# Antibody Fv design against ribosomal protein L7/L12

The target is ribosomal protein L7/L12 from an Armatimonadota bacterium.

Target sequence: MYSRLYPLDDETKPVHVVVLLAAGDRKIQVIKNVREITGSGLKESLELVDSVPQIILRNVTKPDAIRYKERLEAEGAIVEIR

Starting Fv, with heavy (HC) and light (LC) chains each numbered sequentially: VH: EVQLVESGGGLVQPGGSLRLSCAASGFTLEFSLIHWVRQAPGKGLEWVASILDYISHTYYADSVKGRFTISADTSKNTAYLQMNSLRAEDTAVYYCARADLEDDTDPSSFHYWGQGTLVTVSS VL: DIQMTQSPSSLSASVGDRVTITCRASQSTSNYFAWYQQKPGKAPKLLIYSTSKLQSGVPSRFSGSRSGTDFTLTISSLQPEDFATYYCQQEYGNLITFGQGTKVEIK

Backbone model:
Amino acid sequence: MYSRLYPLDDETKPVHVVVLLAAGDRKIQVIKNVREITGSGLKESLELVDSVPQIILRNVTKPDAIRYKERLEAEGAIVEIR
Amino acid sequence: EVQLVESGGGLVQPGGSLRLSCAASGFTLEFSLIHWVRQAPGKGLEWVASILDYISHTYYADSVKGRFTISADTSKNTAYLQMNSLRAEDTAVYYCARADLEDDTDPSSFHYWGQGTLVTVSS
Amino acid sequence: DIQMTQSPSSLSASVGDRVTITCRASQSTSNYFAWYQQKPGKAPKLLIYSTSKLQSGVPSRFSGSRSGTDFTLTISSLQPEDFATYYCQQEYGNLITFGQGTKVEIK
Repeated sequence: MYSRLYPLDDETKPVHVVVLLAAGDRKIQVIKNVREITGSGLKESLELVDSVPQIILRNVTKPDAIRYKERLEAEGAIVEIR
Repeated sequence: EVQLVESGGGLVQPGGSLRLSCAASGFTLEFSLIHWVRQAPGKGLEWVASILDYISHTYYADSVKGRFTISADTSKNTAYLQMNSLRAEDTAVYYCARADLEDDTDPSSFHYWGQGTLVTVSS
Repeated sequence: DIQMTQSPSSLSASVGDRVTITCRASQSTSNYFAWYQQKPGKAPKLLIYSTSKLQSGVPSRFSGSRSGTDFTLTISSLQPEDFATYYCQQEYGNLITFGQGTKVEIK
């Protein structure tokens, strides 16, 4: 990976944060995806989704953050990459 | 050992009310997705309602919306189905079922079932 | 509402036959799709979840697959204990729908 030597906007730098702003109408499906994406246990994932807005991931690359955002939005969630 | 035991079925007249219980053991009901599924005699399966008590999340089939209420009492590890304004078409065996939310979970799949309780709505 | 068309409604087959049961969803659905077996007087038993994943304790002769809105349960070599009614089940938007069932009878 060559990106460590490039500007901070380099997509491969793991500097991004994924924020779940709202779960939408399919909260159970969002909980399932949060658990799979984050590797968290069931109880922790329930708590995260029930207490939005929450940071669900830190230190991710931009392509990964976009992939996670798209996956969650497919279930109707509102997600922000920071 | 995961177990679900339904109770409270019986004979009731149209317009009447009945409360079904689903006593759970071997898991914490509060953090589980619990369903009621019914089966009219000689007919197929029909989903009725679901609850995930920890997040106060409930869903109902259109056929029972406004008449049935699903709830849970975490101190008794028990789910309930309050059935009001009962009709002949509500006659069925009512099953309680649990979705496994662990690992690569499928919250719509019913991994554990009780043995059912019969509700008969007849004059 | 999503409607499920399960086919056939019944079939007769011999031990050793390959059996295929199909459910067609009226709309595009998620991979949250399951198959159940039910014997008379008993509660349903989960066979397949998430379209193609085999439930623990279920024989490997059972398999599930998907093509578009068509979901298929296959029994590769029918056994005497497979005489039962089979139901498909899907979820969409937290609403649950079952197919009407397929009764498998031994010839």

All structures and binding outcomes here are computed predictions rather than measurements.

1. LC E91N/N94Y makes predicted binding much weaker than in the starting design, which remains the baseline. LC Glu91 originally hydrogen-bonds to target Gln29, and LC Asn94 to the backbone of target Asp25. Disrupting these polar links could explain the loss, but the variant cannot be placed reliably, so its contacts are unknown.

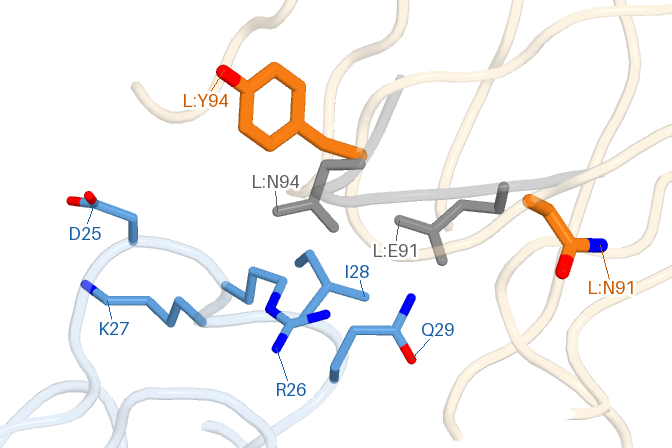
LC E91N/N94Y laid onto the earlier pose near target Asp25 and Gln29, with old side chains gray, new ones orange and target residues blue. In every panel, a dashed line is a polar contact in that particular model; only those that persist from model to model count as bonds in the text.

2. HC F31Y/Y59F/E102R is predicted to be deleterious and is dropped. In the baseline, HC Phe31 rests against target Lys43 and Leu46, HC Tyr59 meets target Ile28, and HC Glu102 grazes target Arg35 and Leu42. An arginine near target Arg35 might be repelled, but there is no dependable pose and no single substitution can be blamed.

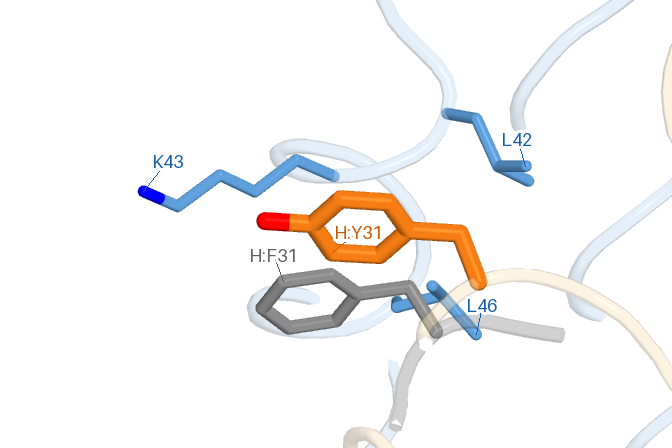
HC F31Y with target Leu42, Lys43 and Leu46.

3. With HC H57Y, predicted binding is stronger, and this becomes the baseline. The histidine contacts target Lys27 and Ile28, whereas the tyrosine keeps only Ile28. HC Ile55 also leaves target Lys27, and LC Glu91 loses its hydrogen bond. These losses do not explain the gain; the larger ring may simply suit the hydrophobic isoleucine better.

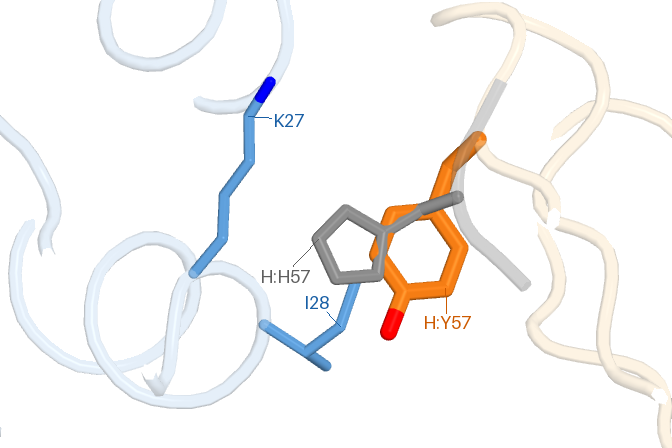
HC H57Y with target Lys27 and Ile28.

4. HC P107N with LC T29Q/Y32Q weakens predicted binding and is set aside. HC Pro107 lies against target Ile28, Gln29 and Lys32, of which asparagine retains only Ile28. LC Tyr32 contacts target Arg26 and Gln29 and hydrogen-bonds to target Glu75, while its replacement merely brushes the surface. LC Gln29 makes no lasting contact. Exchanging rings for polar amides probably costs packing that the restored LC Glu91 hydrogen bond cannot offset.

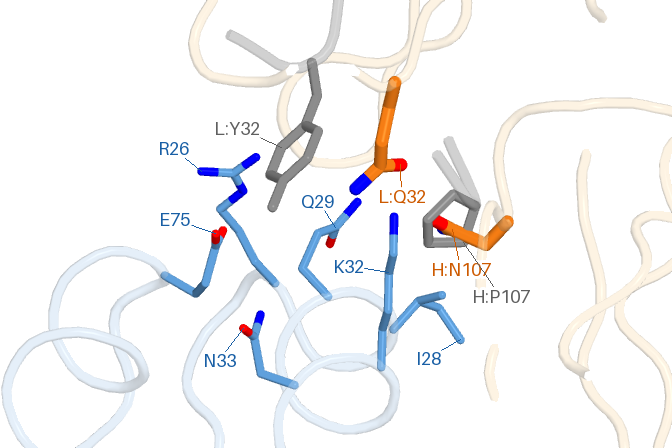
HC P107N and LC Y32Q with target Arg26, Ile28, Gln29, Lys32 and Glu75.

5. HC Y57L/L101Y with LC Y32W is predicted to be deleterious, so the baseline stands. HC Leu57 still meets target Ile28, and HC Tyr101 still meets target Leu42. LC Trp32 lies against target Gln29 and Lys32, giving up target Arg26 and the bond to Glu75. The missing hydroxyl may matter, but so may a poorer fit at either HC position.

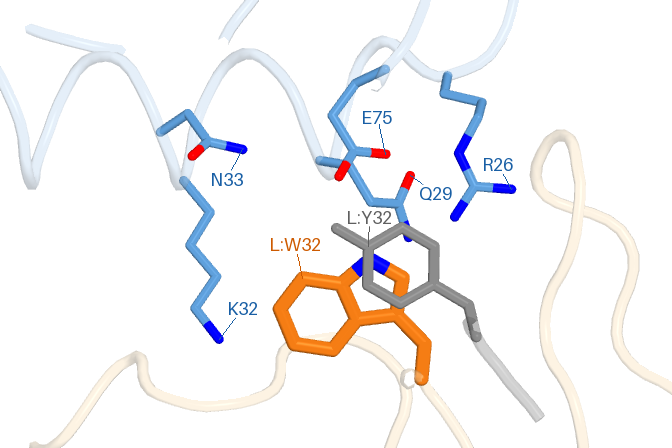
LC Y32W with target Arg26, Gln29, Lys32 and Glu75.

6. Predicted binding is much weaker with HC Y57R/L101S, which is discarded. HC Tyr57 and Leu101 cover target Ile28 and Leu42, respectively. A charged arginine and a small polar serine are plausibly poor partners for these hydrophobic residues, though the variant's placement is too uncertain to confirm it.

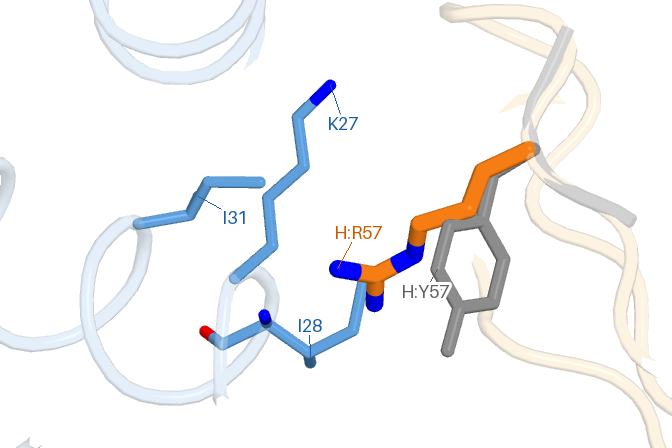
HC Y57R laid onto the earlier pose near target Lys27, Ile28 and Ile31.

7. HC E102Y is predicted to be neutral and is not kept. Tyrosine preserves the contact with target Leu42 but loses the backbone hydrogen bond to target Arg35. Meanwhile, the close approach of like charges between HC Asp104 and target Glu36 disappears, so the effects may cancel.

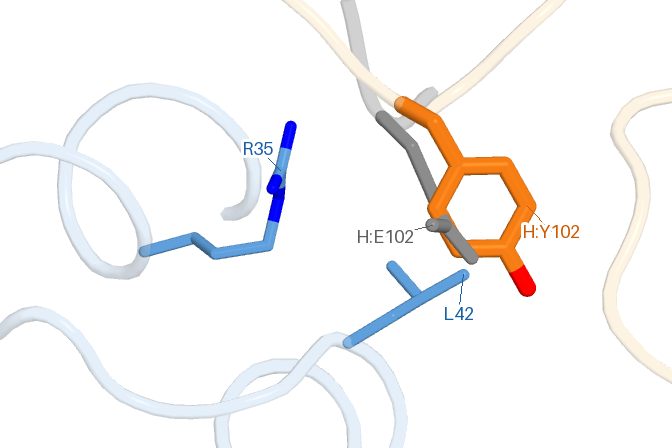
HC E102Y with target Arg35 and Leu42.

8. HC D104N with LC E91G leaves predicted binding about the same, and the baseline is unchanged. HC Asn104 removes the negative charge near target Glu36 and only skims that residue and Lys32. LC Glu91 is by now marginal, grazing target Arg26, much as glycine grazes target Gln29. Neither acid appears essential here, unless opposing effects mask each other.

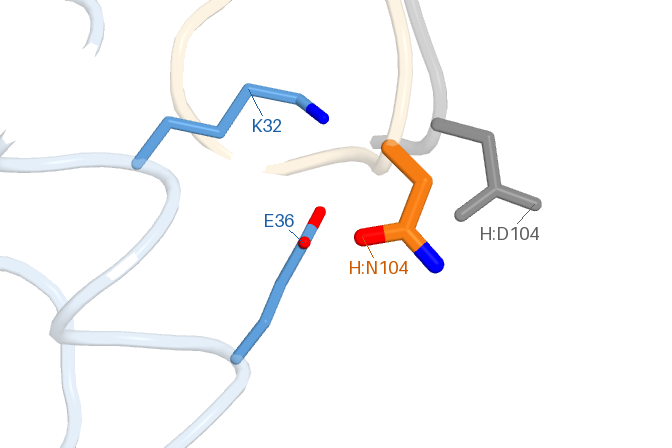
HC D104N with target Lys32 and Glu36.

9. HC Y57W/H111Q is predicted to be beneficial and becomes the baseline. Tryptophan sits against target Ile28 as tyrosine does; HC Ile55 regains target Lys27, while HC Leu33 loses target Ile28. HC residue 111 has no persistent target contact in either form. The broader ring is a plausible source of the gain, but an indirect effect of HC Gln111 cannot be excluded.

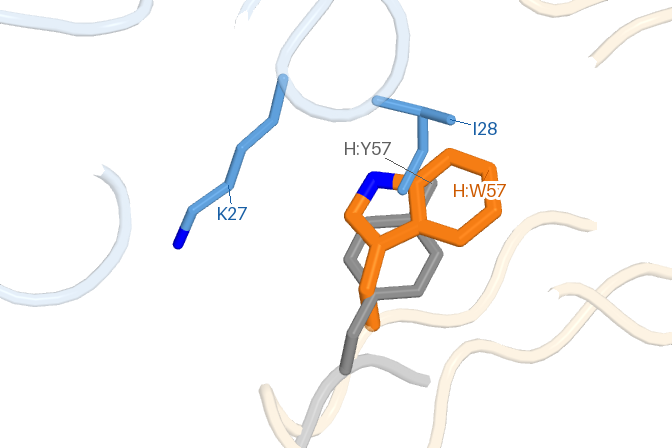
HC Y57W with target Lys27 and Ile28.

10. HC L52N/I55V sharply weakens predicted binding and is dropped. HC Leu52 bridges target Ile28 and Leu46, and HC Ile55 touches target Lys27, Leu46 and Asp50. Making one polar and shortening the other probably undermines this hydrophobic cluster, although no trustworthy pose emerges to show how.

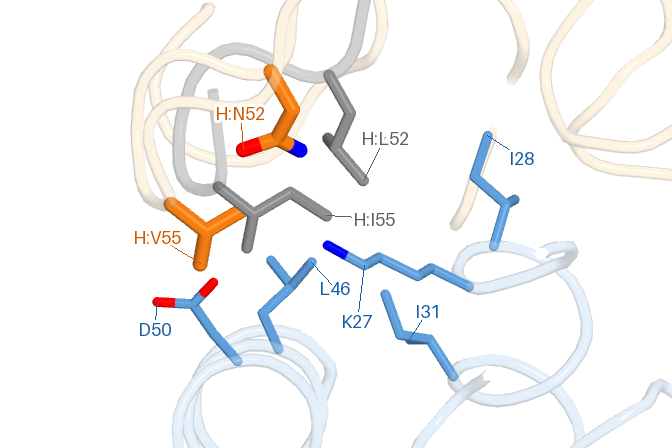
HC L52N/I55V with target Lys27, Ile28, Leu46 and Asp50.

11. HC E102G with LC G93R is predicted to be strongly deleterious and is not adopted. LC Arg93 gains a salt bridge to target Asp25. However, HC Gly102 loses the contact with target Leu42 and the backbone bond to target Arg35, and HC Asp103 loses its backbone bond to target Lys32. Glycine may loosen CDR-H3 in a way the tyrosine of step 7 does not, though the arginine could also contribute.

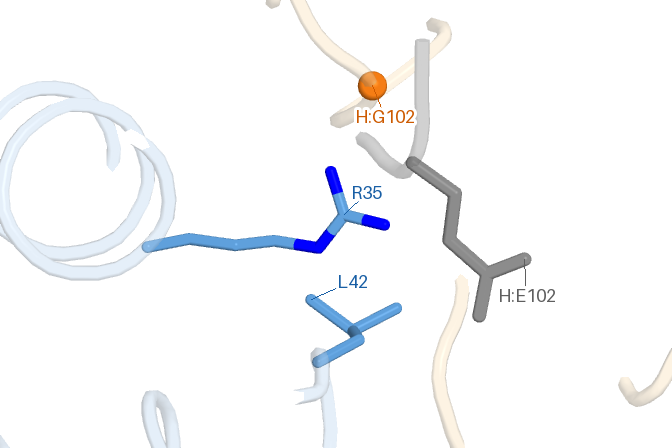
HC E102G with target Arg35 and Leu42.

12. With LC Y32L/Y92G, predicted binding is weaker, and the baseline holds. LC Leu32 keeps target Gln29 but cannot reproduce tyrosine's hydrogen bond to target Glu75. LC Gly92 gives up a glancing contact with target Arg26. Lost aromatic surface at either position may be responsible.

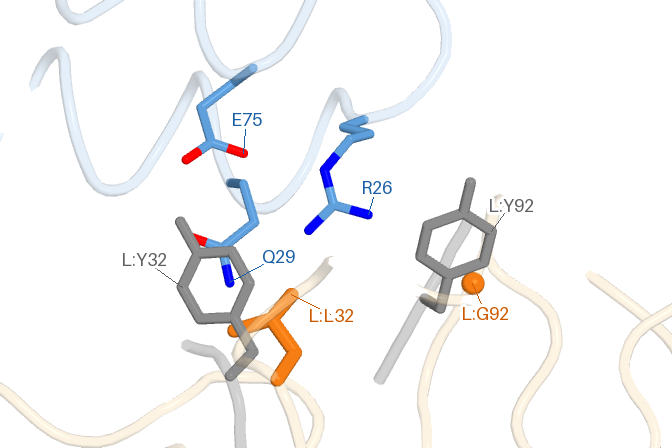
LC Y32L/Y92G with target Arg26, Gln29 and Glu75.

13. HC F31Y/W57Y/S108T gives stronger predicted binding and is carried forward. HC Tyr31 keeps target Lys43 but not Leu46, HC Tyr57 stays on target Ile28, and HC residue 108 remains without stable contact. CDR-H2 engages differently: HC Ile55 gains a backbone hydrogen bond to target Lys27, and HC Tyr59 bonds to the backbone of target Asp25. HC Tyr54 reaches target Asp50 while losing Lys43 and its bond to Glu47, and HC Leu52 leaves target Ile28. The new hydrogen bonds may explain the gain, but no single substitution can be credited.

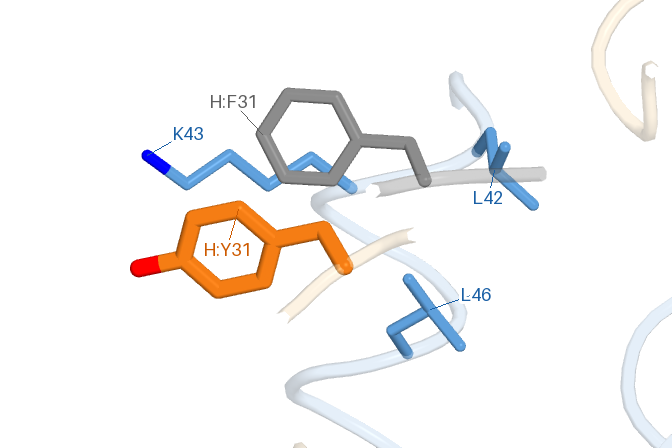
HC F31Y with target Leu42, Lys43 and Leu46.

14. HC S56N makes predicted binding much weaker and is rejected. Serine only brushes target Lys27, and asparagine has no consistent contact. Yet the CDR-H2 contacts gained in step 13 all vanish, while HC Tyr54 returns to target Lys43 and its bond with Glu47. This suggests that serine supports the loop's shape or position.

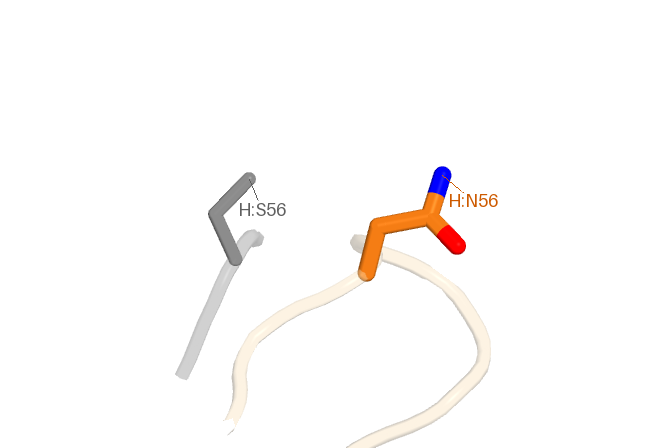
HC S56N, with no target residue close enough to be drawn.

15. HC S56N/D104N is predicted to be strongly deleterious, leaving the baseline in place. The CDR-H2 changes of step 14 recur, and HC Asn104 also loses the aspartate's backbone hydrogen bond to target Lys32. Since HC S56N alone causes a large loss, it is probably sufficient to explain this one.

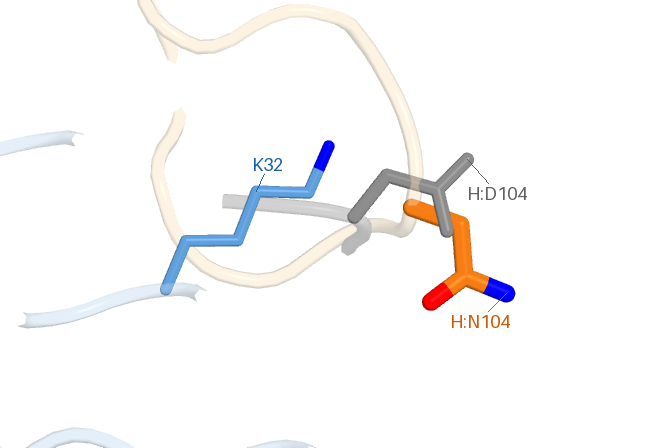
HC D104N with target Lys32.

16. Predicted binding is much weaker with HC L101F, which is not kept. Phenylalanine retains target Ile28, Leu42 and the backbone bond to target Arg35, and adds target Ile31. Other HC residues gain hydrophobic contacts too, but the CDR-H2 contacts from step 13 disappear again. The bulkier ring may shift how the Fv sits, at the expense of that loop.

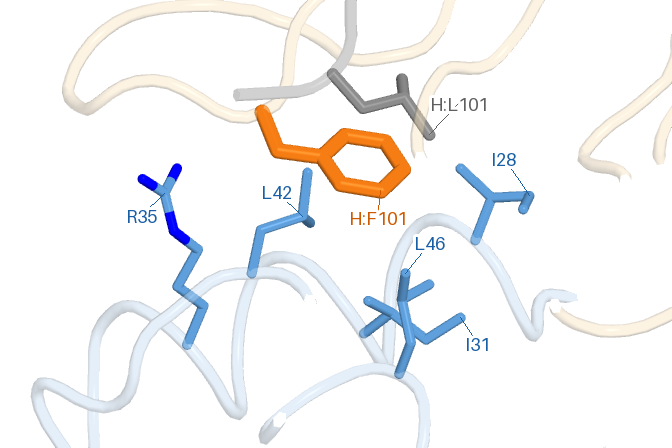
HC L101F with target Ile28, Ile31, Arg35 and Leu42.

The best design comes from step 13 and carries HC F31Y/H57Y/S108T/H111Q, with the LC unchanged. Its predicted binding is much stronger than that of the starting design, and its interface is modelled with moderate confidence.

Final design: VH: EVQLVESGGGLVQPGGSLRLSCAASGFTLEYSLIHWVRQAPGKGLEWVASILDYISYTYYADSVKGRFTISADTSKNTAYLQMNSLRAEDTAVYYCARADLEDDTDPTSFQYWGQGTLVTVSS VL: DIQMTQSPSSLSASVGDRVTITCRASQSTSNYFAWYQQKPGKAPKLLIYSTSKLQSGVPSRFSGSRSGTDFTLTISSLQPEDFATYYCQQEYGNLITFGQGTKVEIK

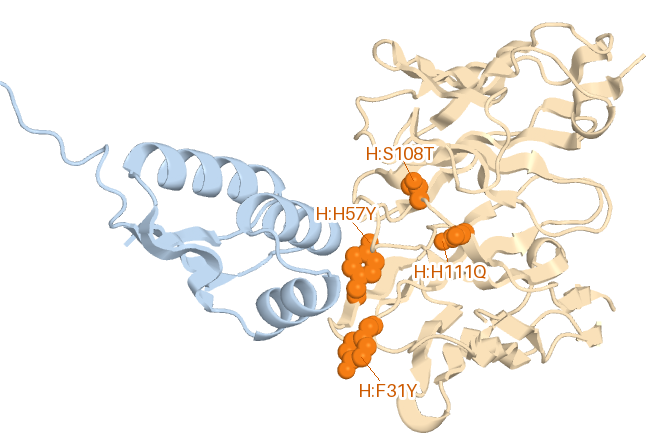
The final complex, with the target pale blue, the binder pale orange and side chains that differ from the start as orange spheres.

The predictions favor a binder that covers target Ile28, Leu42 and Leu46 with closely fitting hydrophobic side chains: an aromatic ring at HC 57, aliphatic residues at HC 52 and 55, leucine at HC 101 and proline at HC 107. Tyrosines line the edges, with HC Tyr31 on target Lys43, HC Tyr54 on target Leu46, Glu47 and Asp50, and LC Tyr32 on target Gln29 and Lys32. Several of these preferences rest on combined substitutions.

The favored polar contacts often involve backbone atoms. HC Tyr59 and LC Asn94 hold target Asp25, HC Ile55 bonds to target Lys27, and HC Asp104 to target Lys32. Target Arg35 takes hydrogen bonds from HC Leu101, Glu102 and Thr105, plus a salt bridge from the glutamate.

The predictions argue for keeping serine at HC 56, and against polar or charged replacements in the hydrophobic patch, aromatic bulk at HC 101 and probably glycine at HC 102. Added contacts appear to be a poor trade when they cost the hydrogen bonds of CDR-H2.